Researcher: The target is a response regulator from an unclassified Flavobacterium, possibly a single domain of it: NNIQVDLTAGQIFNVLVVDDNSINQLITKKIIEKYNYKCTVVDSGLAALEMLDTLQFDVILMDINMPVMNGFETTRRIRRKGINTSIIALTAFDKEEISEEAIAAGINDILIKPFAPALLVKTINQLIYKVAEGPLV

The starting nanobody, numbered sequentially along its chain, is: QVQLAETGGGLVQPGGARTLSCAASESITSFSGMGWYRQAPGKPRELVAEIFLDGYTEYGDSLKGRFTISRDNAANTVNLQMNNLAPEDTALYYCNAHRSDGYKTYDYWGQGTQVTVSS

Computed backbone of the complex, before any changes:
Amino acid sequence: NNIQVDLTAGQIFNVLVVDDNSINQLITKKIIEKYNYKCTVVDSGLAALEMLDTLQFDVILMDINMPVMNGFETTRRIRRKGINTSIIALTAFDKEEISEEAIAAGINDILIKPFAPALLVKTINQLIYKVAEGPLV
Amino acid sequence: QVQLAETGGGLVQPGGARTLSCAASESITSFSGMGWYRQAPGKPRELVAEIFLDGYTEYGDSLKGRFTISRDNAANTVNLQMNNLAPEDTALYYCNAHRSDGYKTYDYWGQGTQVTVSS
Repeated sequence: NNIQVDLTAGQIFNVLVVDDNSINQLITKKIIEKYNYKCTVVDSGLAALEMLDTLQFDVILMDINMPVMNGFETTRRIRRKGINTSIIALTAFDKEEISEEAIAAGINDILIKPFAPALLVKTINQLIYKVAEGPLV
Repeated sequence: QVQLAETGGGLVQPGGARTLSCAASESITSFSGMGWYRQAPGKPRELVAEIFLDGYTEYGDSLKGRFTISRDNAANTVNLQMNNLAPEDTALYYCNAHRSDGYKTYDYWGQGTQVTVSS
């Protein structure tokens, strides 16, 4: 059951992309901007925490496998700050393997790499407009 | 096996100051972050301060300005300077260190050092 949202209403949403790989950053940014979102990129969990001290976003795309501080630990720190922004985990790990950790960290949805650009955008839309079926899976 | 050892606790007068120190059994630069938590009787453990590998710091509510966390790589310690102490600061103070490995995070805790502010 898909609720249509009129994206021609002129509203532009801000997406934060957290990914330590510069090629992934560029690819994800291109997808996000093609679908009329604003996109800010940081290259680490620590950089994300610093940015969120001063800036707000509508959704966060969080790569999980990052050196120094992984995406789940970054998410826990974001939630500790009282920030409730929806977070989509992007990961190559098996979804079944990581599901418990993702829930505990406060992740709102998981996308397994590789994923189609359309699926990413659909997932973002669902979280921004809060048309999901209810609480966490 | 990672071990953390806290020092610097004890009895202190209201308005006084105290520095807590945490020594680690391995290089403190091997952790993504280190910090201090505290627990008063009957209360949950709460963040006091945390310092990350890149120098970013976080403080518990209302503690910034009175408490300062710092890292001394040469001494291999993380230190908490506490100023203007009040009875409300009485607690068991724990050193914590953490690092990520893949999607997992490993936390290490010291035994704690008691800070008691006389009333």

Modeller: All structures and binding changes here are computed, reflecting how a prediction model judges each interface, and none is measured.

Researcher: After H98→K + D101→R in CDR3, does the binder attach better?

Modeller: No, it is predicted to attach about as before. Binder H98 hydrogen-bonds to target R77, whereas lysine finds no steady partner, and position 101 has none either way. Binder L53 and S100 gain contacts while S32, Y37 and Y56 lose hydrogen bonds, which may even out. The starting design remains the incumbent.

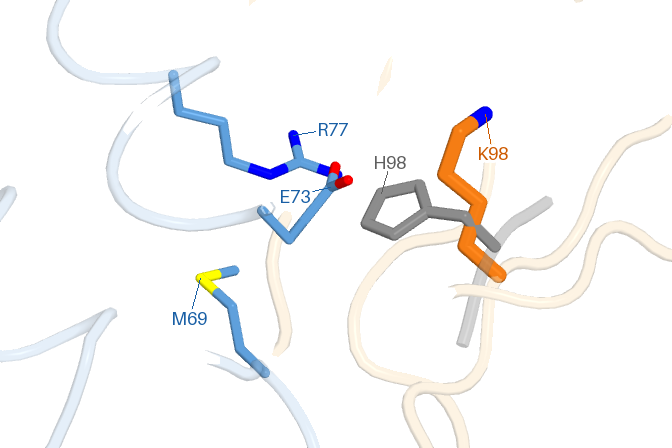
H98→K near target M69, E73 and R77, with the old side chain gray, the new one orange and target residues blue. In every panel, a dashed line is a polar contact in that particular model; the discussion ignores those that don't recur across predictions.

Researcher: Would S32→A + E50→Y be a stronger or weaker candidate?

Modeller: Much weaker, it seems, with no reliable placement predicted. In the incumbent, CDR1's S32 hydrogen-bonds to the target's V68 backbone, and CDR2's E50 forms salt bridges with target R77 and R80. Alanine lacks the hydroxyl and tyrosine the charge, so either could be responsible.

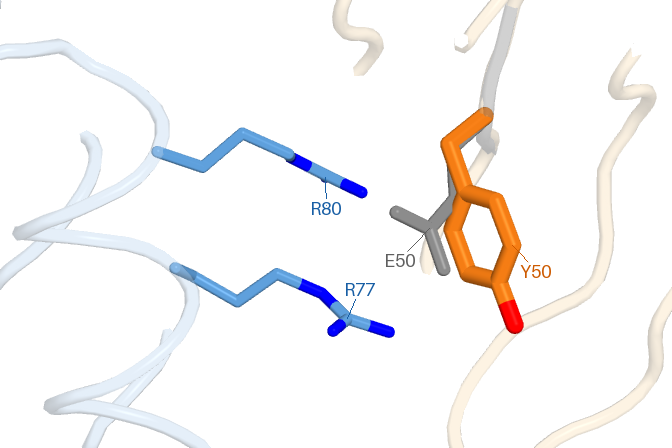
E50→Y laid onto the earlier design's pose, beside target R77 and R80.

Researcher: Is binding lost with K104→R in CDR3?

Modeller: Yes, predicted binding declines. The backbone hydrogen bond to target N70 survives, but binder S100 loses a hydrogen bond to N70, and T105 loses one to target E73. The charge is unchanged, so the different side-chain shape may unsettle the loop.

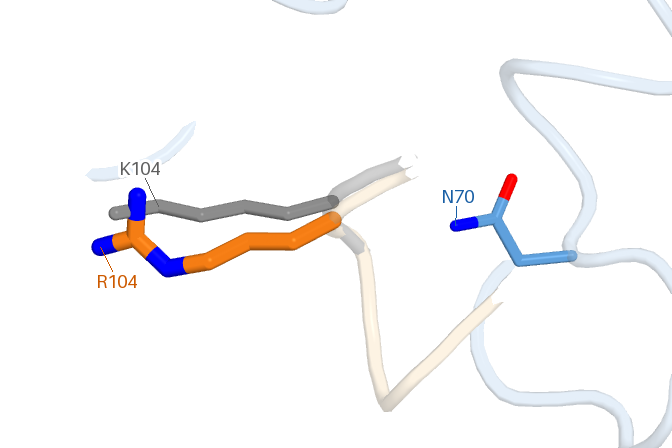
K104→R beside target N70.

Researcher: True or false: with Y56→D + T105→F, the binder no longer binds as well as the incumbent.

Modeller: True, it is predicted to bind far less well, and its position becomes uncertain. CDR2's Y56 lies against target L49, E50 and D53, hydrogen-bonding to D53 and K81. Aspartate would put negative charge beside two acids. Phenylalanine, meanwhile, cannot make T105's hydrogen bonds to target E73 and R76. This variant cannot separate the two effects.

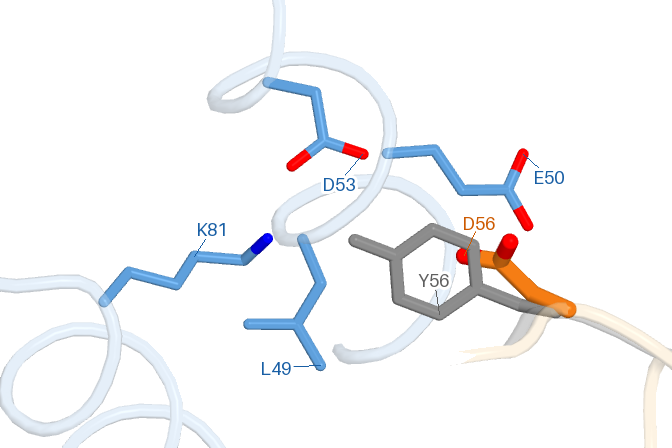
Y56→D laid onto the earlier design's pose, among target L49, E50, D53 and K81.

Researcher: What's the binding verdict on G102→A in CDR3?

Modeller: Very unfavorable: much weaker predicted binding, with no dependable docking. G102 hydrogen-bonds through its backbone to target N70. Alanine could do that in principle, so I infer that the loop needs glycine's conformational freedom or lacks room for a methyl group.

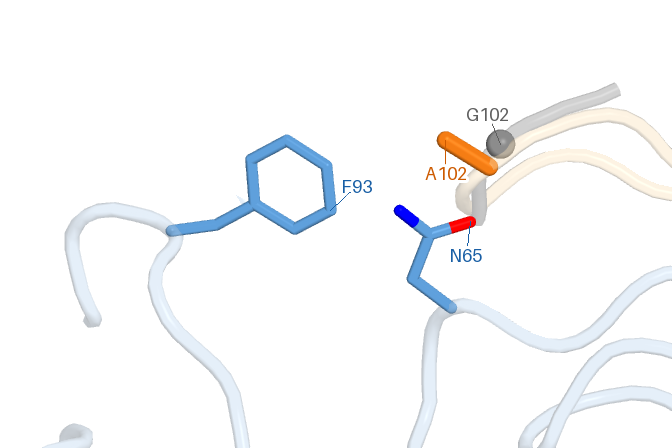
G102→A near target N65 and F93.

Researcher: Does the binder attach better after D54→N in CDR2?

Modeller: Yes, it attaches better in the model. Binder D54 rests against target L46 but sits close to the like-charged target E50. Asparagine keeps the L46 contact and probably relieves that repulsion, while binder F52 gains contact with target L49. This variant becomes the incumbent.

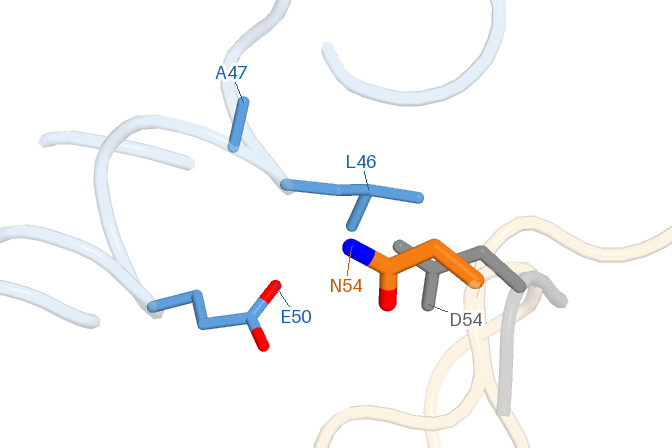
D54→N near target L46, A47 and E50.

Researcher: Would H98→D make a stronger or weaker candidate?

Modeller: Weaker, the prediction suggests. Aspartate replaces histidine's hydrogen bond to target R77 with a salt bridge, but also lies close to the negative target E73, and binder S100 loses a hydrogen bond to target N70. The repulsion may outweigh the new attraction.

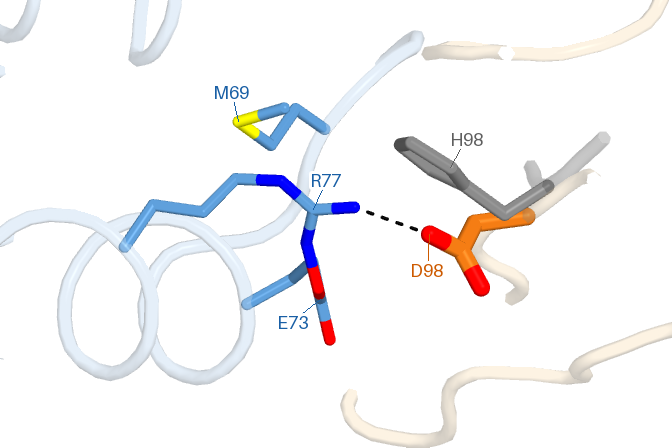
H98→D near target M69, E73 and R77.

Researcher: Does S32→I cost any binding?

Modeller: Yes, predicted binding falls sharply, and the model cannot settle on a binding mode. In the incumbent, binder S32 nestles against target V68 and M69. Those hydrophobic neighbors might seem to suit isoleucine, but its branched bulk may not fit, and it has no hydroxyl.

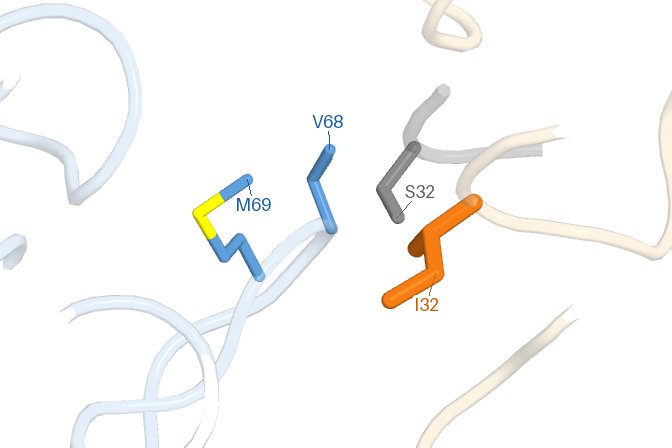
S32→I beside target V68 and M69.

Researcher: True or false: Y103→R in CDR3 binds less well than the incumbent.

Modeller: True, far less well by prediction, with no trustworthy arrangement. Binder Y103 sits against target F72, F93, E97 and I98, hydrogen-bonding to E97 and, through its backbone, to N70. Arginine could pair with E97, but probably replaces the aromatic ring poorly in this largely hydrophobic patch.

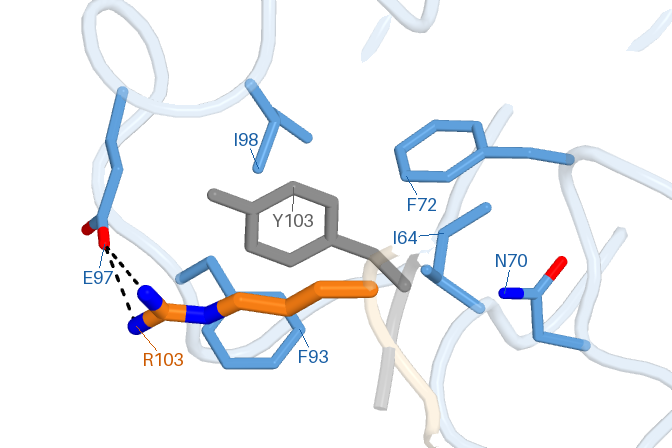
Y103→R among target I64, N70, F72, F93, E97 and I98.

Researcher: And the verdict on K104→T?

Modeller: Strongly unfavorable: predicted binding is much weaker and the placement unreliable. Binder K104 meets target N70 only through its backbone, so contacts don't explain this. Since arginine also fares worse, lysine may support the loop's shape.

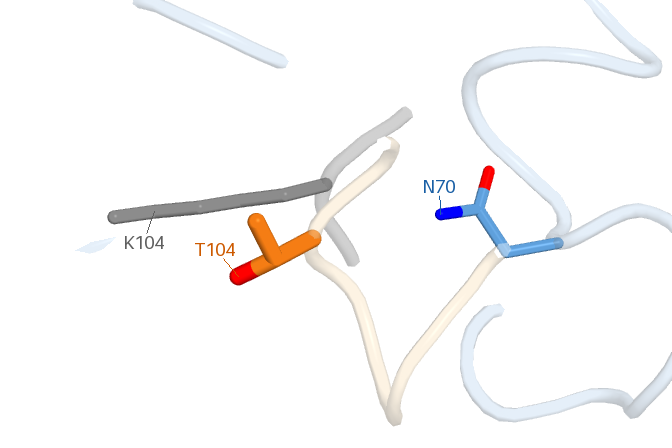
K104→T beside target N70.

Researcher: With T57→K + E58→D in CDR2, does the binder attach better?

Modeller: Yes, better attachment is predicted. Position 57 has no steady target contact before or after. Binder E58 forms salt bridges with target R80 and K81, while the shorter aspartate keeps only R80. Those contacts don't explain the gain, and neither mutation can take sole credit. Both join N54 in the incumbent.

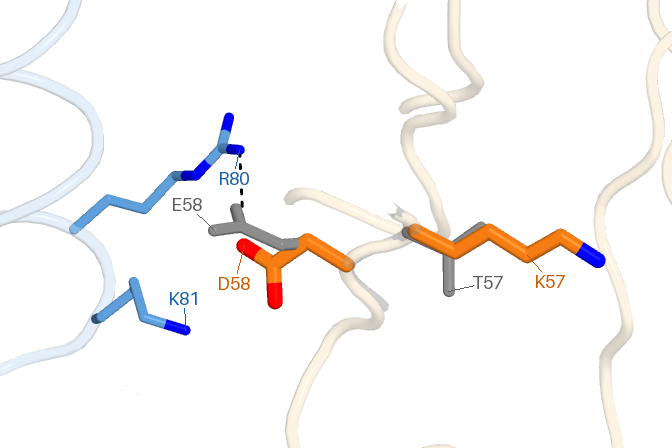
T57→K + E58→D near target R80 and K81.

Researcher: Is T105→S in CDR3 a stronger or weaker candidate?

Modeller: Stronger, according to the model. Serine keeps the hydrogen bond to target E73 but gives up threonine's packing against it. Binder H98 now leans on E73 instead of bonding to target R77, and S32 loses its hydrogen bond to the target's V68 backbone. Removing a methyl group may let CDR3 settle more comfortably. S105 is carried forward.

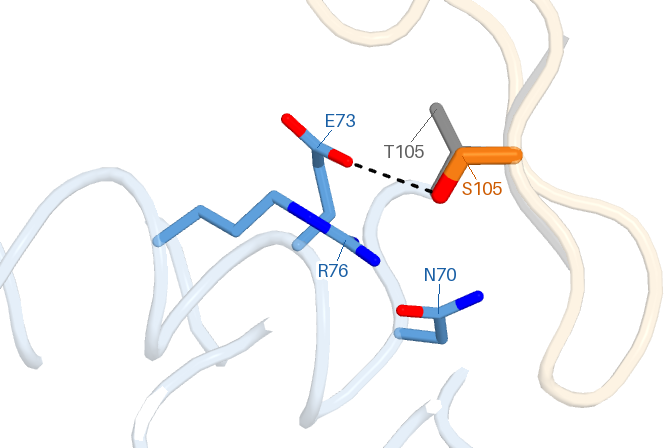
T105→S near target N70, E73 and R76.

Researcher: Is binding lost with S32→I + Y56→M?

Modeller: Yes, it is expected to drop steeply, with no credible docking. Isoleucine again replaces the small serine beside target V68 and M69, and methionine cannot reproduce Y56's hydrogen bonds to target D53 and K81. S32→I alone was very damaging earlier, so this says little about methionine.

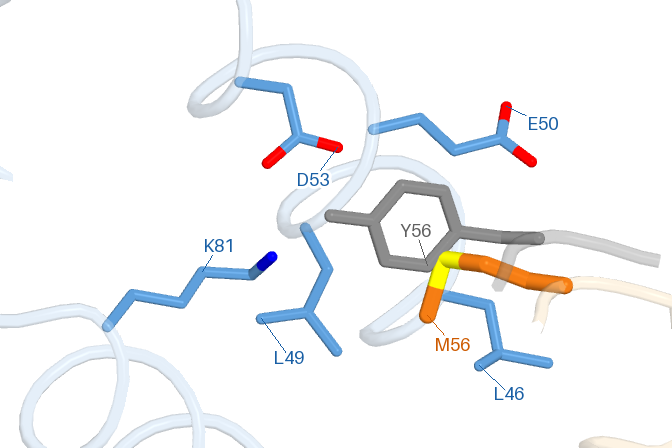
Y56→M among target L46, L49, E50, D53 and K81.

Researcher: True or false: with E50→Y alone, the binder falls short of the incumbent.

Modeller: True, it is predicted to bind far less well, and its orientation is unresolved. Binder E50 pairs with target R77 and R80, and a bulky, neutral ring cannot form those salt bridges. This mutation could therefore account for the earlier result with S32→A, leaving alanine's own effect unknown.

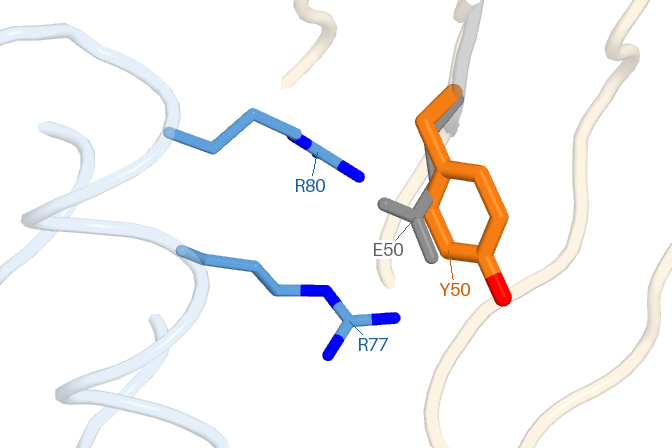
E50→Y alone, laid onto the earlier design's pose, beside target R77 and R80.

Researcher: What's the verdict on H98→K alone?

Modeller: Very unfavorable: much weaker predicted binding. Histidine rests against target E73, whereas lysine lies against the like-charged R77. Binder S32 and S105 gain hydrogen bonds, but framework Y37 and L47 lose hold of target R80, and F52 leaves target L49. Repulsion may be shifting the interface. Lysine was tolerated earlier, but alongside D101→R, in a different background, and without steady contact with R77.

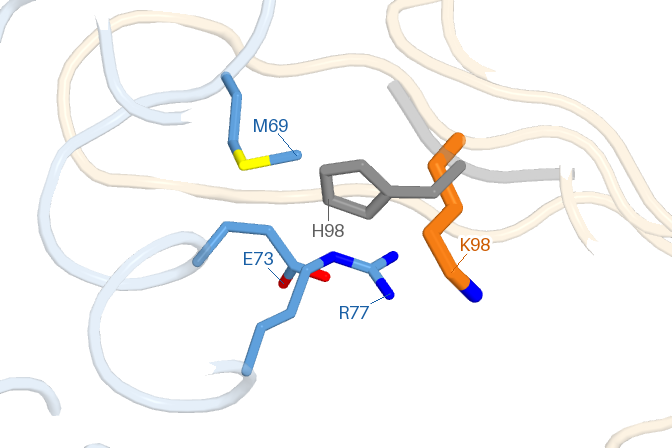
H98→K alone, near target M69, E73 and R77.

Researcher: Which design is best overall?

Modeller: The one carrying D54→N + T57→K + E58→D + T105→S, predicted to bind far better than the start, with a confidently modelled interface: QVQLAETGGGLVQPGGARTLSCAASESITSFSGMGWYRQAPGKPRELVAEIFLNGYKDYGDSLKGRFTISRDNAANTVNLQMNNLAPEDTALYYCNAHRSDGYKSYDYWGQGTQVTVSS

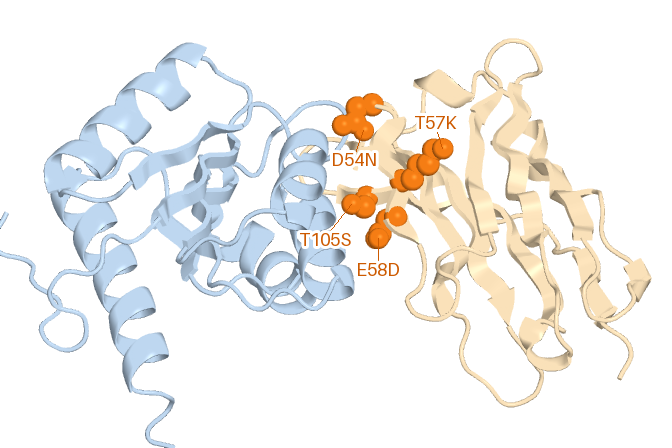
The whole final complex, with the target pale blue, the binder pale orange and side chains that differ from the start as orange spheres.

Researcher: What does this target want from a binder?

Modeller: The predictions favor acidic binder residues at 50 and 58 facing the target's R77 and R80 patch, supported by framework Y37 and L47. Aromatics cover the hydrophobic surfaces: F52 at target L46, L49 and M69, Y56 at L49 and its polar neighbors, and Y103 at F72, F93 and I98. CDR3 holds target N70 through backbone hydrogen bonds, preferring glycine at 102 and lysine at 104. Small serines suit 32 and 105, and neutral asparagine suits 54, near target E50.

They argue against bulk at 32 or 102, losing the acid at 50 or the ring at 103, and swapping histidine for a charged residue at 98, where target E73 and R77 can repel either sign.